# Reading a minibinder's interface with a HIT family protein

A proline sits beside a phenylalanine, with a cysteine on either side of the pair, near the N terminus of our target, a HIT family protein from Bacteroidia. A helical minibinder of 91 residues is modelled against this part of the surface.

Target sequence: MNHDCPFCSPLIEDHVFMETTEMLAVYNISPILPGHSMVIPRRHVESVNDLSENELDQLFRFARIVTKQLITFFKAEGFDWSLQESEAAGQSISHVHLHIIPRKAGDLEQPGDWHSRLQESKKELIDNPLRRKLSKKEISEIVSSLKTFIA

Starting binder: GRRFTREDSSAFAERMVSVLLSPEGPATDAEVAALVQAHVDILRSYDFASPRQVRRFADNMSFRLSLGADLTDEHERAIAEAYDEALRRAQ

All structures and effects on binding described here are computed, not measured, and may be mistaken.

The proline is target P6. Binder helix 3 lies across it and the nearby nonpolar residues F7, L11 and I12. Helix 1 runs past target H3, D4, P10 and L11, and helix 4 reaches target K133. Each mutant is compared with the parent, meaning the best design so far.

## Helix 4 and the middle of helix 3

Y83K replaces a tyrosine on binder helix 4 that has no lasting contact with the target. Predicted binding is improved, and the mutant becomes the parent. The lysine has no steady partner either. Elsewhere, binder R64 gains a hydrogen bond to target S9, but the contacts at position 83 do not explain the result.

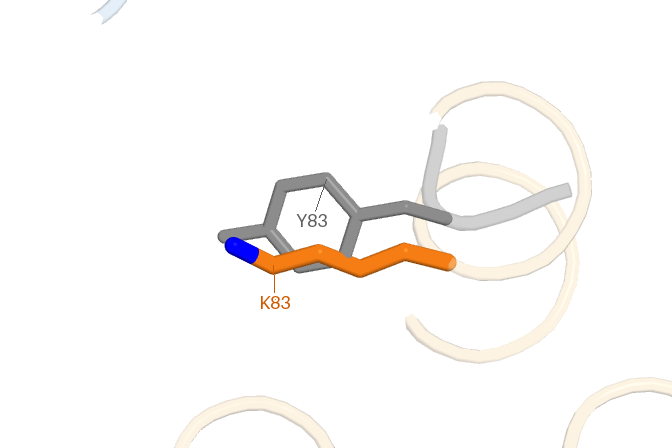
Y83K, with the old side chain in gray and the new one in orange; target residues, blue in other close-ups, are too distant to be drawn. The close-ups each come from a single predicted structure, whose polar contacts are dashed; the description keeps to bonds found in a majority of the models.

F63L changes a helix 3 residue whose ring rests against target P6, F7 and I93. The modelled interaction gets stronger, so L63 is carried forward. Leucine touches the same residues, while binder S10 gains contact with target H3 and the backbone of binder G68 loses its hydrogen bond to target K136. A smaller, more flexible nonpolar side chain may fit this hydrophobic patch more comfortably than a rigid ring.

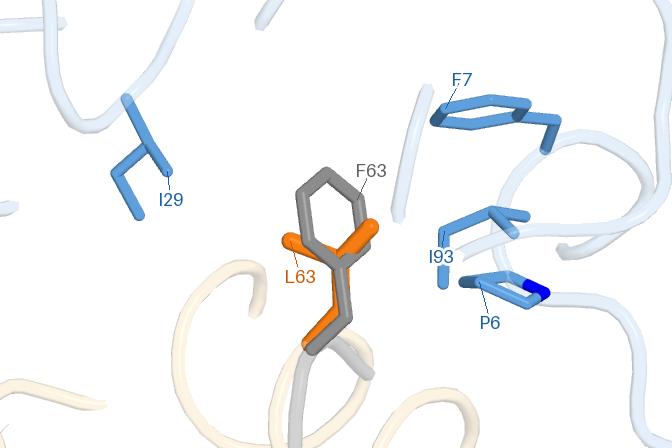
F63L among target P6, F7, I29 and I93.

## The flanks at target K133 and H3

Binder E76, on helix 4, lies against target I126 and K133 and forms a salt bridge with the lysine. E76Q removes its charge while keeping nearly the same shape. Predicted binding is essentially unchanged, and the parent stays. Glutamine only grazes those residues, and some contacts with target H3 and D4 disappear elsewhere. The salt bridge seems to contribute little, as is common where water competes for both charges.

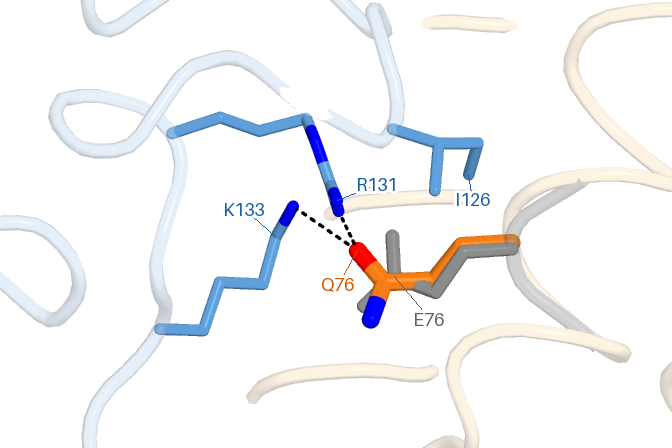
E76Q with target I126, R131 and K133.

E14D shortens an acidic side chain on helix 1 that just brushes target H3. Computed binding holds about level, and E14 is retained. Aspartate sits against H3 and hydrogen bonds to it, and binder G68 regains its bond to target K136. However, binder R64 loses a hydrogen bond to target D4 and its contact with L11, so gains and losses may cancel.

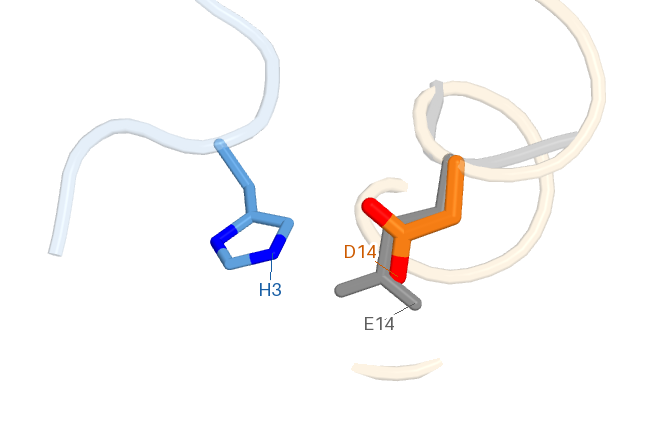
E14D beside target H3.

Next door, A13L enlarges an alanine whose methyl group touches target D4. The substitution is predicted to destabilize the complex severely and is discarded. Leucine meets target H3 instead, binder S10 loses H3, and binder V17 comes away from target P10 and L11. The likely cause is crowding: a bulky side chain at a point of close approach can lever a helix away from contacts a turn further along.

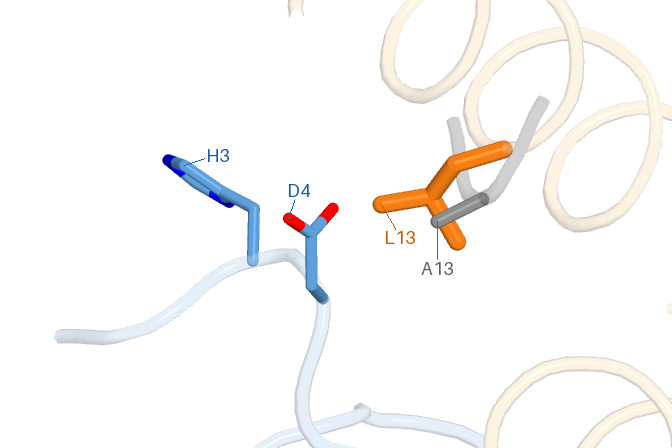
A13L with target H3 and D4.

E76Y puts an aromatic ring in place of the glutamate that touches target I126 and pairs with K133. By the model, this mutant is about as likely to bind as the parent, which is kept. Tyrosine leans on K133 without a salt bridge, while binder R64 loses contacts with target D4 and L11. Again, the charge at position 76 appears dispensable.

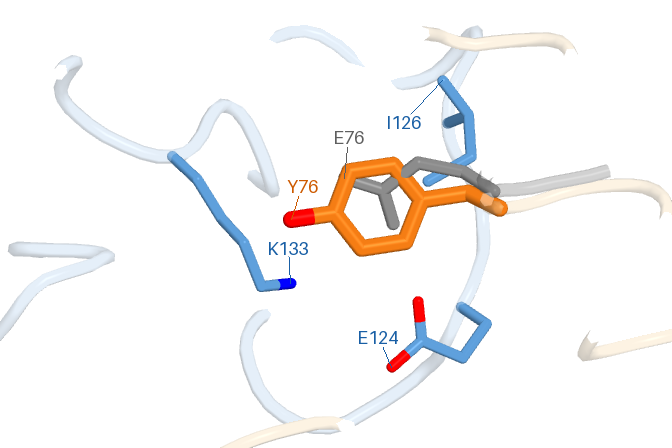
E76Y near target E124, I126 and K133.

## Helix 3 along target P6 and L11

Binder L67 nestles against target L11, I12 and H15, and its backbone hydrogen bonds to H15. With L67Y, the modelled interaction is about as strong as before, so leucine stays. Tyrosine keeps those neighbors and also reaches target P6, but the bond to H15 goes, as do contacts from binder S10 and R64 to target H3 and D4. There seems to be room for a ring, with no net reward for it.

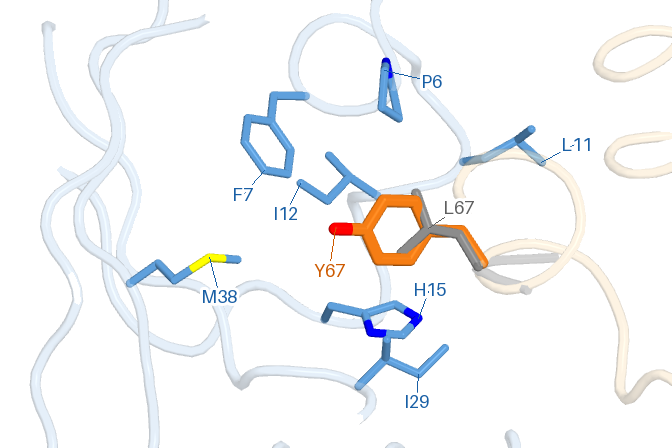
L67Y amid target P6, F7, L11, I12, H15, I29 and M38.

L63R puts a long, positively charged side chain where leucine contacts target P6, F7 and I93. Computed binding goes down sharply, and the parent keeps L63. The mutant cannot be placed reliably on the target, so there are no new contacts to read. Probably this patch, which accepts phenylalanine and favors leucine, cannot repay the cost of stripping water from a charged group.

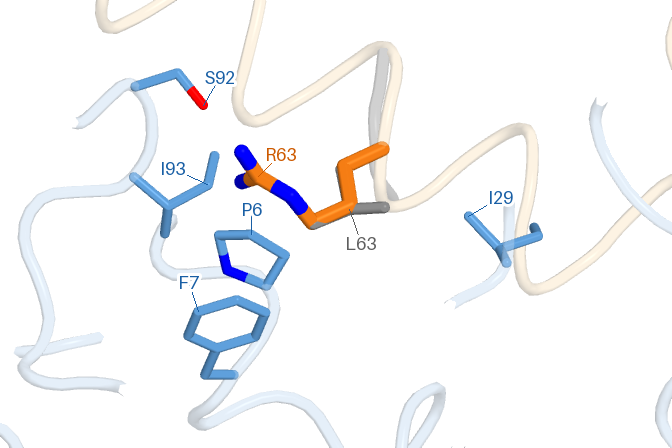
L63R laid onto the parent's pose, with target P6, F7, I29, S92 and I93.

R64M replaces an arginine that hydrogen bonds to target S9 and to the backbone of H3, D4 and C5, and that also lies against D4, P6 and L11. The substitution is predicted to stabilize the complex, and this mutant is the new parent. Methionine keeps only the contacts with P6 and L11. Elsewhere, binder E14 settles against target H3 and binder G68 recovers its bond to K136, while binder S10, N60 and L67 give up some interactions.

Why might shedding hydrogen bonds help? Polar groups already bond to water in the unbound proteins, so pairing them at an interface can yield little net gain. Methionine plausibly preserves the useful nonpolar contact without the cost of partly burying a charge.

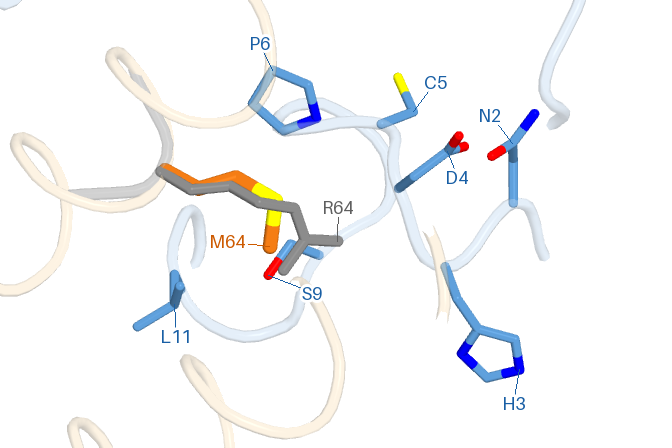
R64M with target N2, H3, D4, C5, P6, S9 and L11.

## Around target D4

M61Y exchanges a helix 3 methionine that touches target D4 for tyrosine. Predicted binding is reduced, and the substitution is dropped. Tyrosine still touches D4, and binder D59 is no longer close to the like charge of target E124, so the contacts offer no clear explanation. Perhaps the stiff ring is harder to accommodate than a flexible chain.

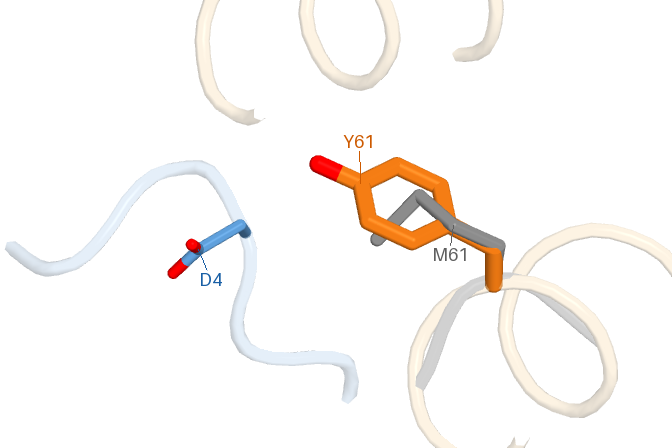
M61Y next to target D4.

On helix 1, R6S removes an arginine that forms a salt bridge with the same aspartate. Computed binding hardly moves, and R6 remains in the parent. Serine makes no persistent contact with the target. Binder L67 regains its backbone bond to target H15 and binder K83 meets target E124, while binder E14 leaves H3. Either this salt bridge is worth little or the other shifts compensate for it.

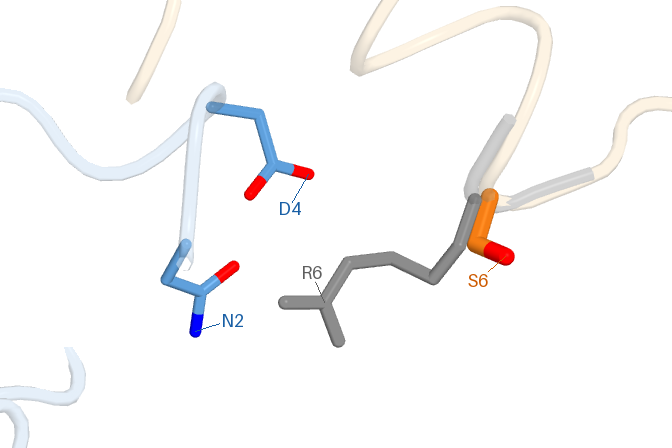
R6S with target N2 and D4.

## The target L11 patch and the helix 4 flank

L67I moves the branch point of the side chain that contacts target L11, I12 and H15. The predicted stability of the complex is about the same, and the parent stands. Isoleucine touches the same residues, suggesting that this surface is not particular about the shape of its nonpolar partner.

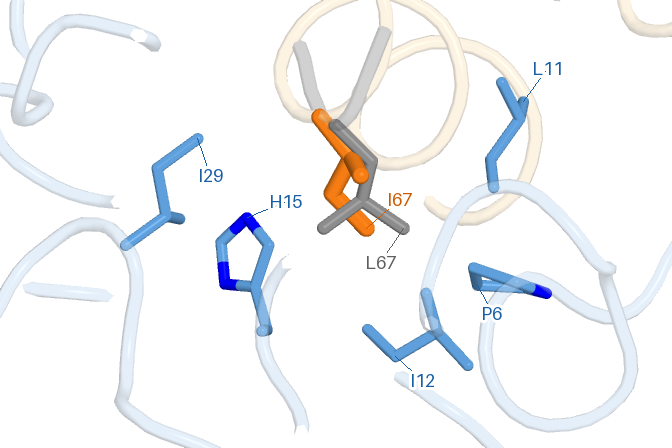
L67I among target P6, L11, I12, H15 and I29.

E76Y is now made in the parent carrying M64, where the glutamate still forms its salt bridge with target K133. Predicted binding is effectively unchanged, and E76 is kept. Tyrosine lies along K133, and binder S66 loses its hydrogen bond to that lysine. Contact between the ring and the lysine's carbon chain may offset the lost polar interactions.

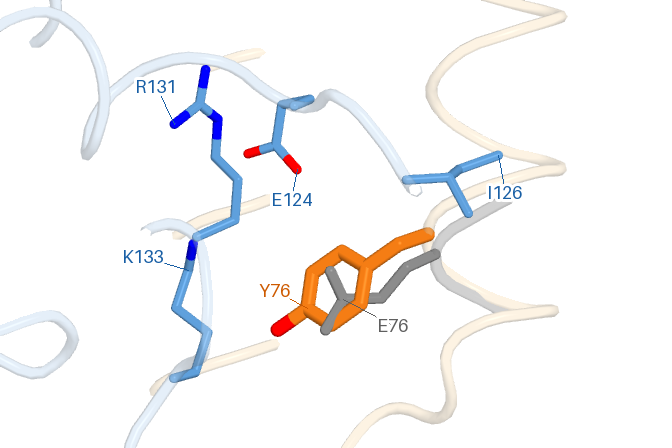
E76Y with target E124, I126, R131 and K133.

L67Y also returns in this parent, replacing the leucine against target L11, I12 and H15. The modelled interaction gets neither clearly stronger nor weaker, so the substitution is not adopted. Tyrosine extends the contact to target P6 and I29, but neighboring binder G68 loses its backbone bond to target K136. The wider contact may be balanced by that loss.

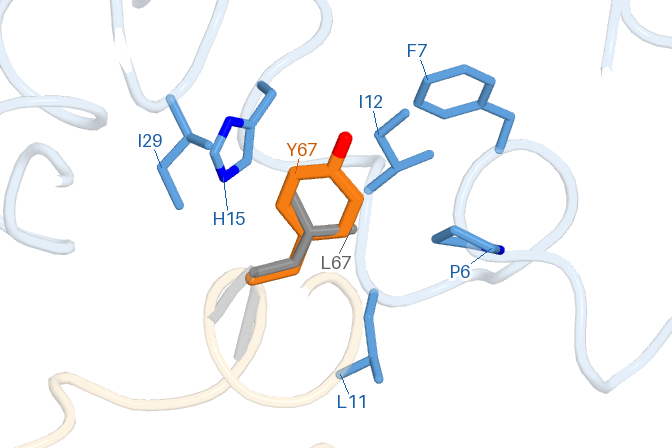
L67Y with target P6, F7, L11, I12, H15 and I29.

L21A trims a helix 1 leucine that rests on target P10 and L11. The model finds the mutant about equally likely to bind, and L21 stays. Alanine makes only a glancing contact with L11. Binder V17 and L20 also cover this patch, which may make the larger side chain redundant.

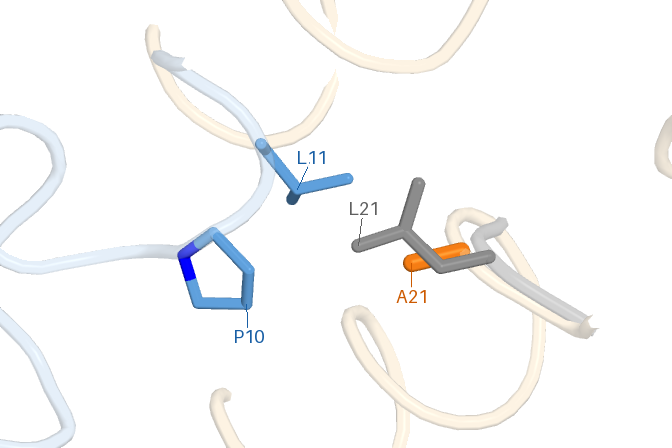
L21A beside target P10 and L11.

K83Q neutralizes the helix 4 lysine, which only skims target E124. Computed binding stays about where it was, and the parent keeps K83. Glutamine makes fuller contact with E124, binder R56 gains a hydrogen bond to target S94, and binder D59 meets target S92. Since glutamine serves as well as lysine, the earlier gain at this position may owe more to removing tyrosine than to adding a charge.

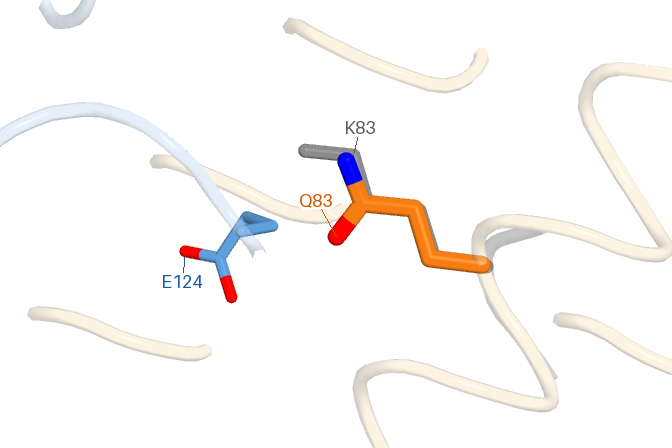
K83Q near target E124.

## The whole interface

The best design carries Y83K/F63L/R64M. Its predicted binding is greatly improved over the start, and its interface is modelled with confidence.

Final binder: GRRFTREDSSAFAERMVSVLLSPEGPATDAEVAALVQAHVDILRSYDFASPRQVRRFADNMSLMLSLGADLTDEHERAIAEAKDEALRRAQ

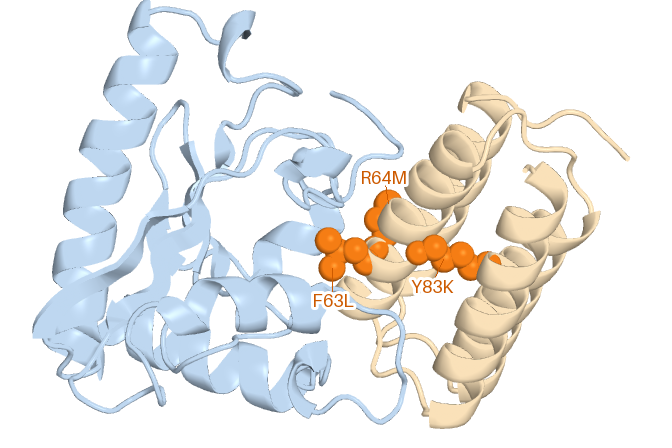
The final complex, with the target in pale blue, the binder in pale orange and the side chains that differ from the start as orange spheres.

The predictions favor a nonpolar face on binder helix 3: leucine at 63 against target P6, F7 and I93, and methionine at 64 against P6 and L11. Position 67 continues that face over target L11, I12 and H15, with leucine, isoleucine and tyrosine serving about equally. On helix 1, they favor a small residue at 13, probably so that binder V17 can stay against target P10 and L11. At the peripheral position 83, lysine is preferred to tyrosine, and glutamine does as well as lysine.

The edges are more forgiving. The salt bridges from binder positions 6 and 76 and the bulk at 21 can each be given up singly at little predicted cost, and either acidic residue suits 14. The choices to avoid, by the model, are arginine at 63 and a side chain as bulky as leucine at 13, followed by tyrosine at 61 and a return to arginine at 64.